# Reading a binding site on a Salipiger BLUF domain-containing protein: a minibinder design review

The site on this target asks a small binder to do two different jobs at once. Much of the surface is oily, built from leucine, methionine and tyrosine side chains that reward close packing by other nonpolar groups. Around that patch lie serine, histidine, asparagine and charged residues, which lose water when they are covered and need a suitable partner in return. A binder that is only greasy leaves the polar groups unsatisfied, while one that is only polar wastes the oily patch.

The target is a BLUF domain-containing protein from Salipiger, and the sequence shown may be one domain of it. BLUF domains are flavin-binding sensors of blue light. The binder is a minibinder of 78 residues.

Target sequence: MIYQLLYTSVARFPRGHSSDLDILHHSMNRNPARGISGHLLRDERGFCHVIEGPKDPVRWLFARIRQDWRHSRVIERMNREVPERSFPSFTMGYGTLNPEDAAFLSRCYLDGDHGAVLAFRRVGRLAAAG

Starting binder sequence: MEFNFDFDFDSEEGLADLKSALAYLARNNPRFLRQLAAIYAIDLDDFDIEEFLANLSRDELRRLIKFARSYKRRYLRQ

Modelled complex:
């Protein structure tokens, strides 16, 4: 079983700030050994991040993410267990979240568990396109 | 041509070689260039990779080299 998690947050630095490289570097170095994959989306407000893998490693990673001073208002939007991963193993993508997709995701978060699953799937499609 | 990020960051010769390796990676890997542009919010229409690298602070360049090493390991060693 693969544990999937989606969270959103408000970034402390403007878009284009090199601190995002530190986030990606850490993910690329540590996530493969833990079987974690996912995709990080960035807009002017902040982050929309999906991560997946074995449950205990993913929950441990999320606990550290919540404590990262580079963002605030970290909100877990979805978690679930599924038989197969949605993102290629040992990868963490990074992409821009355009205003239309940001609006779609915001509406999803208001629509309970069903909406949260739709949000996760939209991030998966955005990762595949990019 | 093969990328090599094994150079010494702390020497001027090693640093110059690392910048050359970064420029080569960006010119020969459109996906890497697009990801770099997304991270730095760069408009690629008038982008000059060598000018971009020359204008990075040492700390920013260190971050970029760490990212590039991880990128090569994950995506270019298939």

All structures and binding effects described here come from computation; none has been measured.

In the starting model, two binder helices do most of the work. On helix 2, I39 packs against target residues L21, L24 and Y94, A38 lies on Y94, and Y40 covers S18 and L21. On helix 4, L64 and F67 add nonpolar contacts with L21, and F67 also reaches L24 and M28. R63 forms a salt bridge with target D22 and a hydrogen bond to S18. Further along helix 4, S70, R73 and R74 make hydrogen bonds around H25, M28 and N29, and Y75 packs on T91.

Each mutant below is compared with the parent sequence, meaning the best design at that point.

## 1. R34Q + Q35N + A38L

This mutant makes three changes on binder helix 2: R34Q, Q35N and A38L. Its predicted binding is weaker, so the parent sequence stays as it is.

In the parent, R34 lies near target G130 and Q35 near M28, G93 and Y94, both with only light contact. A38 is more engaged, packing on Y94. The model does not place the three new side chains reliably, so their contacts cannot be compared. One possible reason is size: leucine is much bulkier than alanine and may not fit where A38 sits close to Y94. Because the changes come together, the loss cannot be assigned to any one of them.

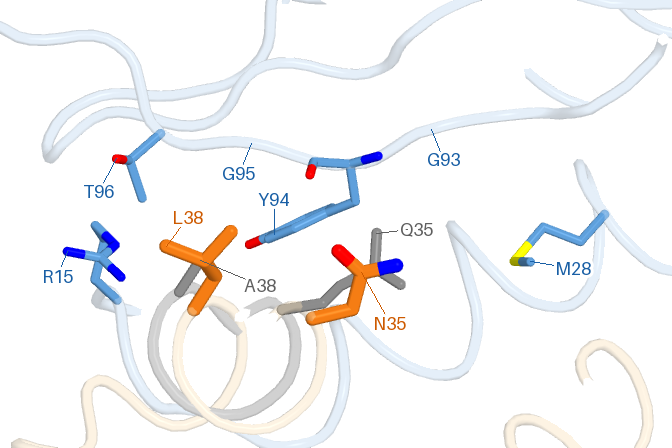
Close-up of A38L and Q35N with target residues R15, M28, G93, Y94, G95 and T96; the old side chains are gray, the new ones orange and the target's residues blue. The close-ups each come from a single predicted structure, whose polar contacts are dashed; the text goes by what most predictions agree on, which may be fewer bonds.

## 2. L33R

L33R replaces a nonpolar side chain with a long, positively charged one on helix 2. The mutant is expected to be a stronger binder, and it becomes the parent sequence.

Neither L33 nor R33 has a lasting contact with the target. The differences appear on other binder residues: R74 now packs on target M28 and hydrogen-bonds to the backbone of I36 and F90. In exchange, I39 no longer packs on L24, and S70 and R73 lose their hydrogen bonds to N29. With gains and losses both at a distance from the change, the contacts do not clearly explain the benefit.

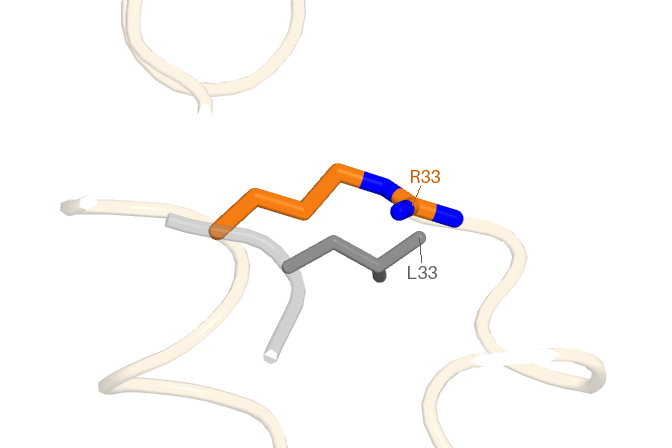
Close-up of L33R, with no target residue close enough to be drawn.

## 3. I39T

I39T changes a nonpolar residue in the middle of helix 2's contact face. This is predicted to be very harmful, and the parent sequence is kept.

I39 packs on target L21 and Y94. Threonine is smaller than isoleucine and carries a polar hydroxyl group. The likely problem is that this polar side chain is a poor match for the oily surface I39 covers. The new side chain has no dependable modelled position, so this remains an inference from the parent's contacts.

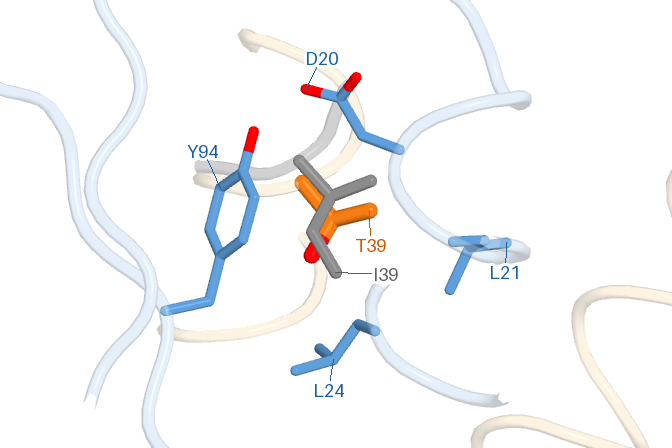
Close-up of I39T, the variant laid onto the earlier design's pose, with target residues D20, L21, L24 and Y94.

## 4. R63Y

At position 63 on helix 4, R63Y exchanges a positive charge for an uncharged aromatic ring. Predicted binding is much weaker, and the change is not carried forward.

R63 packs against target D22, pairs with it in a salt bridge, and hydrogen-bonds to S18. Tyrosine can pack and can form hydrogen bonds, but it cannot supply the positive charge that D22 attracts. That missing charge probably accounts for at least part of the loss, although the model gives no trustworthy placement for Y63.

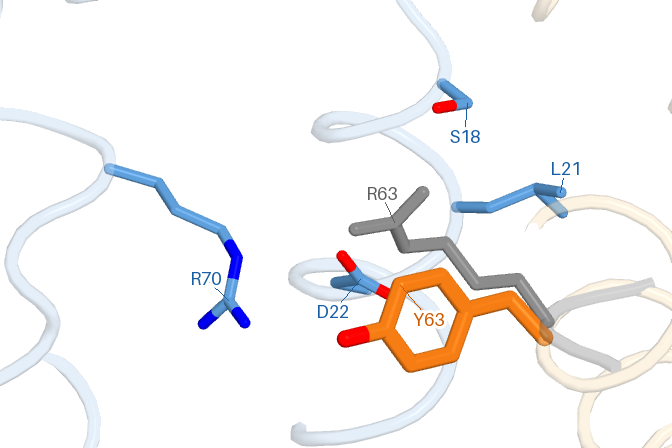
Close-up of R63Y, the variant laid onto the earlier design's pose, with target residues S18, L21, D22 and R70.

## 5. Y40E

Y40E puts a negatively charged side chain where helix 2 has an aromatic one. The mutant is expected to be a much weaker binder, leaving the parent sequence unchanged.

Y40 packs on target S18 and L21. Glutamate has no ring to lay over the nonpolar L21, and its charge is costly to bury beside such a residue. This mismatch is a plausible reason for the result, but the position of E40 is too uncertain to show what replaces the old contacts.

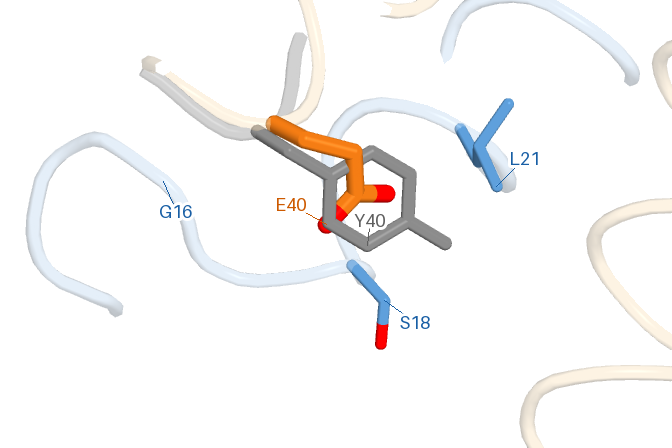
Close-up of Y40E, the variant laid onto the earlier design's pose, with target residues G16, S18 and L21.

## 6. D46E

D46E lengthens an acidic side chain in a binder loop while keeping its charge. It is predicted to be harmless, with binding about the same, and the parent sequence stays.

Neither D46 nor E46 has a lasting contact with the target. The change is conservative in charge and lies outside the modelled contacts, which fits the lack of effect.

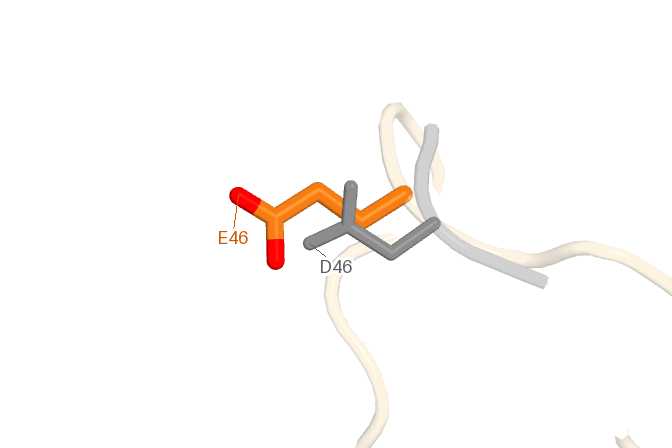
Close-up of D46E, with no target residue close enough to be drawn.

## 7. Q35R

Q35R replaces a neutral polar side chain on helix 2 with a longer, positively charged one. The prediction is very harmful, and Q35 remains in the parent sequence.

Q35 makes only slight contact with target M92, G93 and Y94. These neighbors carry no negative charge to pair with arginine, so the added charge may be poorly accommodated. R35 itself is not placed reliably, and the large loss is more than the light contacts of Q35 alone would suggest.

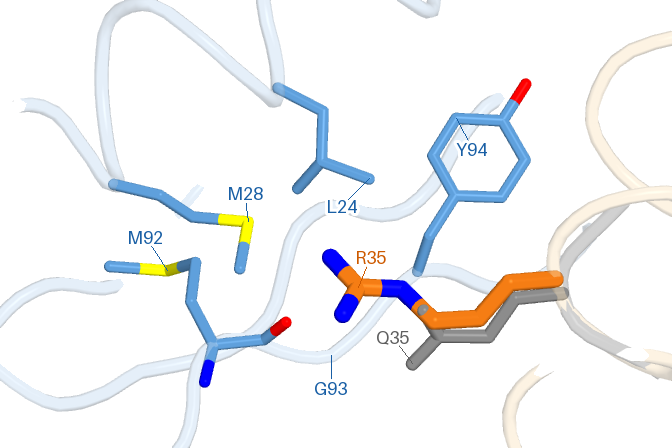
Close-up of Q35R, the variant laid onto the earlier design's pose, with target residues L24, M28, M92, G93 and Y94.

## 8. K66P

K66P introduces proline into helix 4, removing a flexible, positively charged side chain. Predicted binding is essentially unchanged, and the parent sequence is retained.

K66 has a slight contact with target H25, whereas P66 packs on it. The binder also shifts its pose. S70 loses its hydrogen bond to H25, and R74 loses both its packing on M28 and its hydrogen bond to the backbone of I36. The new packing may offset some of these losses. Proline often disrupts helices, so the neutral result is not a general license to use it here.

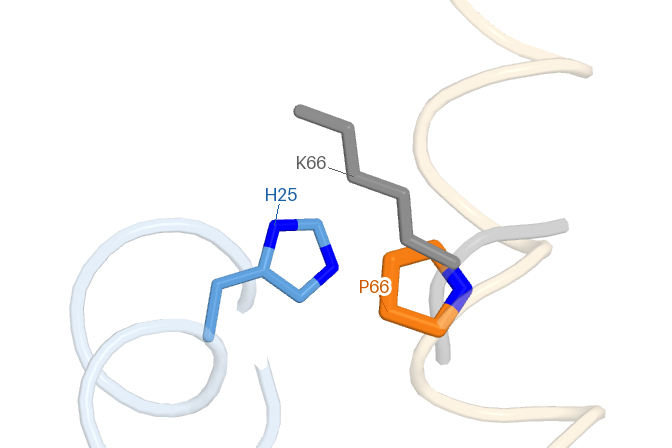
Close-up of K66P, the old binder laid onto the new pose, with target residue H25.

## 9. Y71I

Y71I swaps an aromatic residue on helix 4 for a smaller, branched nonpolar one. The mutant is expected to be a weaker binder, so Y71 is kept.

Y71 lightly contacts target M28; I71 has no lasting target contact. Elsewhere, S70 loses its hydrogen bond to H25, and R74 loses its contacts with M28 and the backbone of I36. Isoleucine remains nonpolar, which suggests that the reach of the larger tyrosine matters more here than nonpolar character alone.

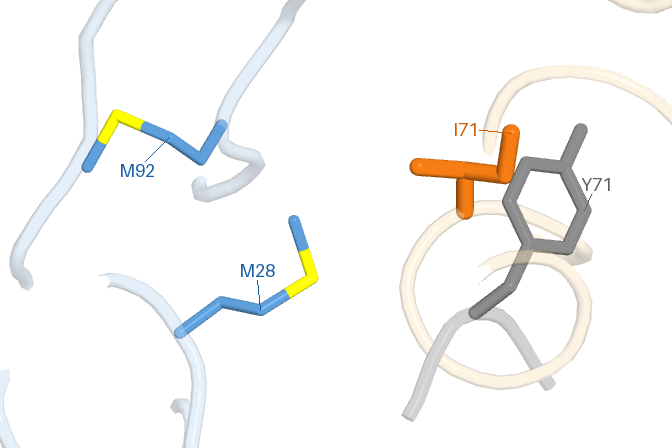
Close-up of Y71I with target residues M28 and M92.

## 10. Y75F

Y75F removes a hydroxyl group near the end of helix 4 but keeps the aromatic ring. This change is predicted to be harmful, and the parent sequence does not change.

Y75 packs on target T91 and hydrogen-bonds to the backbone of M92. F75 keeps neither contact. Phenylalanine cannot make that side-chain hydrogen bond, which is a likely contribution to the loss. Other binder contacts go too: R63 with S18, S70 with H25, and R74 with M28.

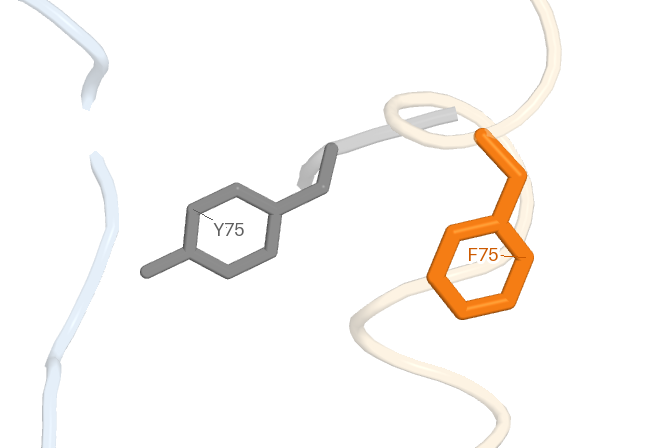
Close-up of Y75F, the old binder laid onto the new pose, with no target residue close enough to be drawn.

## 11. R63A

R63A cuts the side chain at position 63 back to a small, neutral methyl group. Predicted binding is weaker, and R63 stays in the parent sequence.

R63 again offers a salt bridge to target D22, packing against the same residue, and a hydrogen bond to S18. A63 makes only slight contact with L21 and D22. Alanine has no charge to answer D22, a simple explanation that also fits R63Y. R74 additionally loses its hydrogen bond to the backbone of I36.

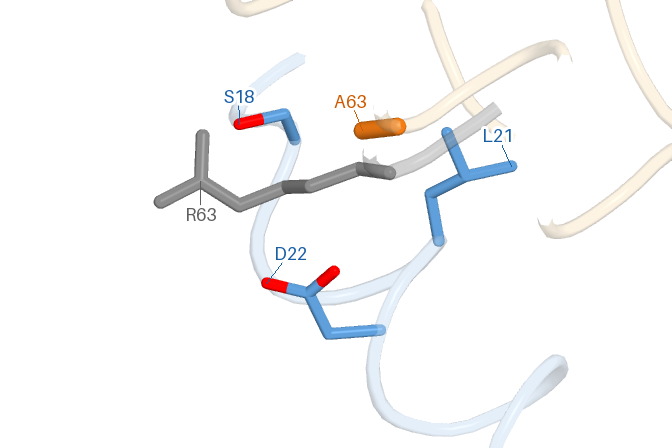
Close-up of R63A with target residues S18, L21 and D22.

## 12. D45N

D45N neutralizes an acidic side chain in a binder loop with almost no change in size. The mutant is expected to be a stronger binder and becomes the parent sequence, now carrying L33R + D45N.

Neither D45 nor N45 has a lasting target contact. Away from the change, I39 gains packing on D20, F67 gains packing on H25, and S70 gains a hydrogen bond to N29. Y40, however, no longer packs on S18 or L21, and R74 loses its hydrogen bond to the backbone of I36. Losing a negative charge may help, but this mixed picture does not show how.

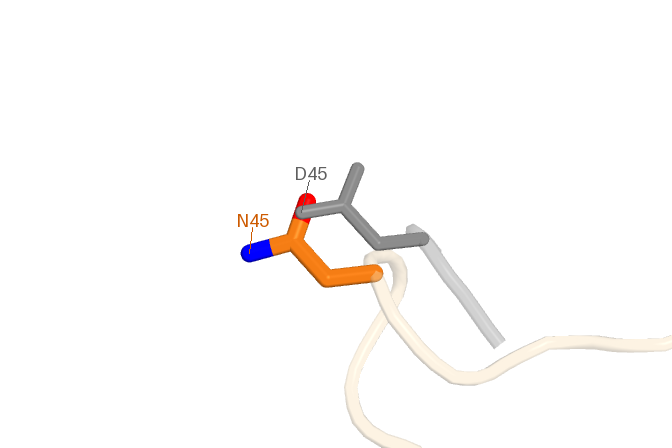
Close-up of D45N, with no target residue close enough to be drawn.

## 13. Q35M + R63K + K66R

This mutant combines Q35M on helix 2 with R63K and K66R on helix 4. Its predicted binding is stronger, and all three changes enter the parent sequence.

Q35 only grazes target L24, G93 and Y94, while M35 packs on L24. K63 retains the salt bridge with D22, the hydrogen bond to S18, and packing on L21 and D22, although R63's packing on S18 is lost. At position 66, a backbone hydrogen bond to H25 gives way to slight contact from R66. R34 also gains a hydrogen bond to the backbone of G130. Nonpolar methionine suits L24, a plausible contribution, but the three changes are not separated and none can claim the gain.

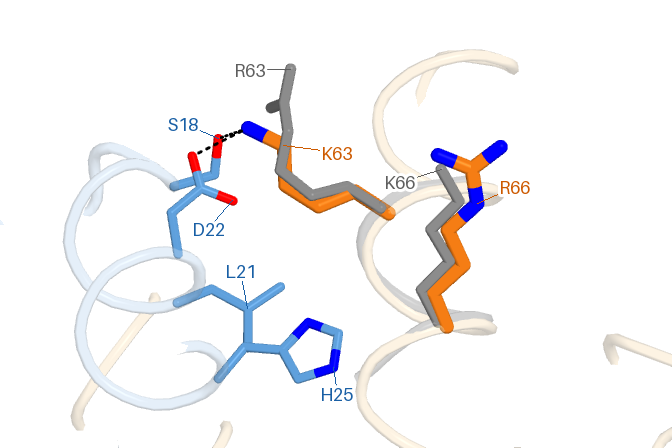
Close-up of R63K and K66R with target residues S18, L21, D22 and H25.

## 14. A41D

A41D adds a negative charge to the loop after helix 2. It is predicted to be harmless, giving no real change in binding, and A41 is retained.

A41 packs on target R15. D41 keeps that packing and adds a salt bridge, but it also sits near the target's negatively charged E44. Attraction to one residue and repulsion from the other may roughly cancel. The hydrogen bond from R34 to the backbone of G130 is also lost.

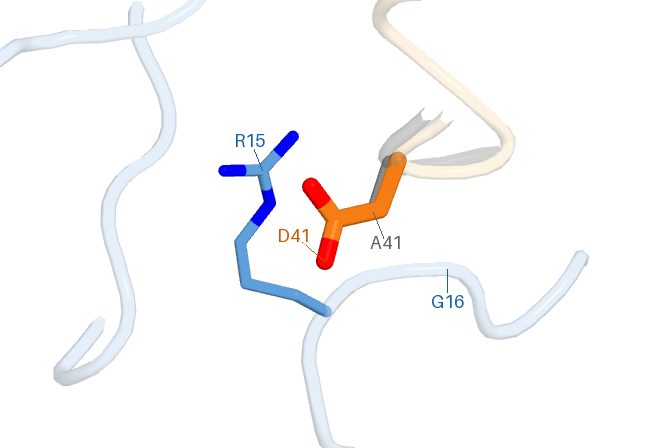
Close-up of A41D with target residues R15 and G16.

## 15. I39V

I39V trims the nonpolar side chain at position 39 slightly. Predicted binding holds level, and the parent sequence keeps I39.

Both I39 and V39 pack on target L21 and Y94. Valine remains nonpolar, which probably explains why it is tolerated where threonine, of similar size but polar, is not. Y40 and K63 also gain packing on S18, without a predicted overall benefit.

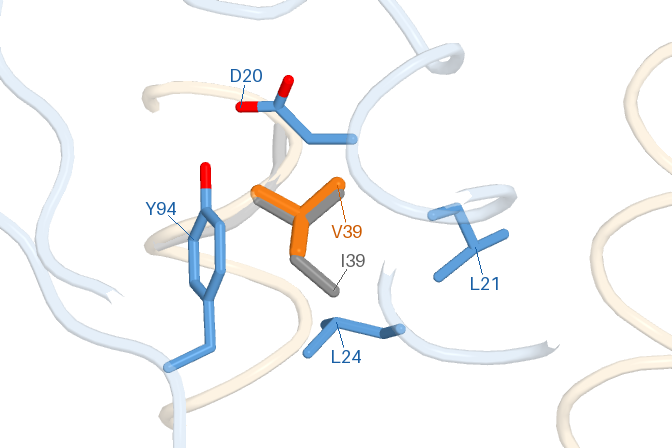
Close-up of I39V with target residues D20, L21, L24 and Y94.

## 16. L15A

L15A shortens a nonpolar side chain on helix 1. The change is predicted to be harmless, with no meaningful shift in binding, and it is not carried forward.

Neither L15 nor A15 has a lasting contact with the target. R31 gains packing on target F90, but that addition brings no clear predicted advantage.

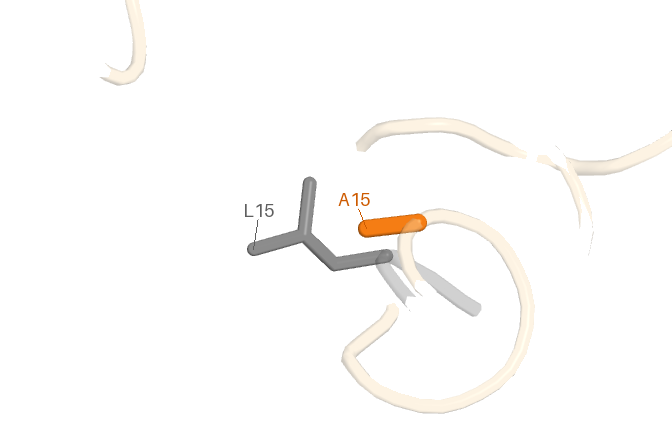
Close-up of L15A, with no target residue close enough to be drawn.

## The overall best design

The best design is the mutant from trial 13, carrying L33R, Q35M, D45N, R63K and K66R. Its predicted binding is far stronger than that of the starting design.

Final binder sequence: MEFNFDFDFDSEEGLADLKSALAYLARNNPRFRRMLAAIYAIDLNDFDIEEFLANLSRDELRKLIRFARSYKRRYLRQ

In this model, M35, I39, L64 and F67 cover the oily patch formed by target L21, L24, M28 and Y94, with Y71, R74 and Y75 extending the contact around M28. K63 pairs with D22, while K63 and E60 hydrogen-bond to S18. The backbone of A38 hydrogen-bonds to R15, and S70 hydrogen-bonds to H25.

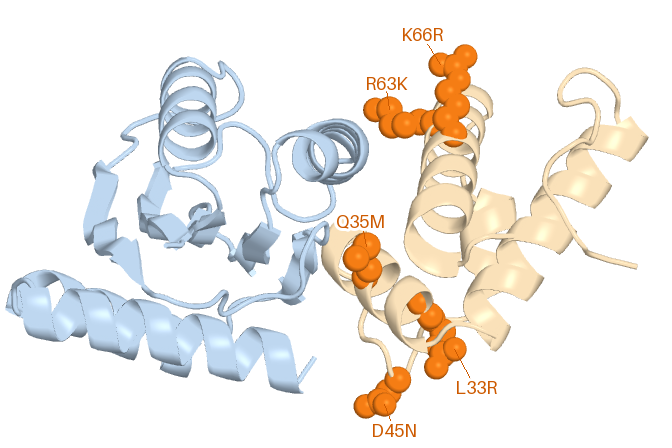
The whole final complex, with the target pale blue, the binder pale orange, and the side chains that differ from the start shown as orange spheres.

## What this target wants from a binder

The predictions favor a nonpolar center on helix 2. Position 39 should carry isoleucine or valine against L21 and Y94; threonine is a poor choice. At position 35, methionine is a reasonable option near L24, though its benefit was seen only alongside other changes. Arginine there is best avoided. Position 40 should not receive glutamate, but tyrosine's exact role is less certain, since its packing disappears in a better-predicted parent. Small A38 fits close to Y94; leucine there remains doubtful because it was tested only in a combination.

On helix 4, position 63 needs a positive side chain to face D22. Arginine and lysine both preserve the salt bridge, while tyrosine and alanine weaken predicted binding. Lysine's advantage over arginine is not established. Tyrosine is favored over isoleucine at position 71 and over phenylalanine at position 75, where its hydroxyl group appears useful. L64 and F67 form much of the modelled nonpolar contact, but neither was varied.

Position 66 tolerates several side chains in the predictions, though proline remains a structural risk. At position 41, an acid gains R15 but also meets E44, so it offers no clear advantage. Positions 15 and 46 tolerate the modest changes tried. Finally, L33R and D45N are favored despite lacking direct contacts, a reminder that residues outside the interface deserve attention even when the model cannot say why they help.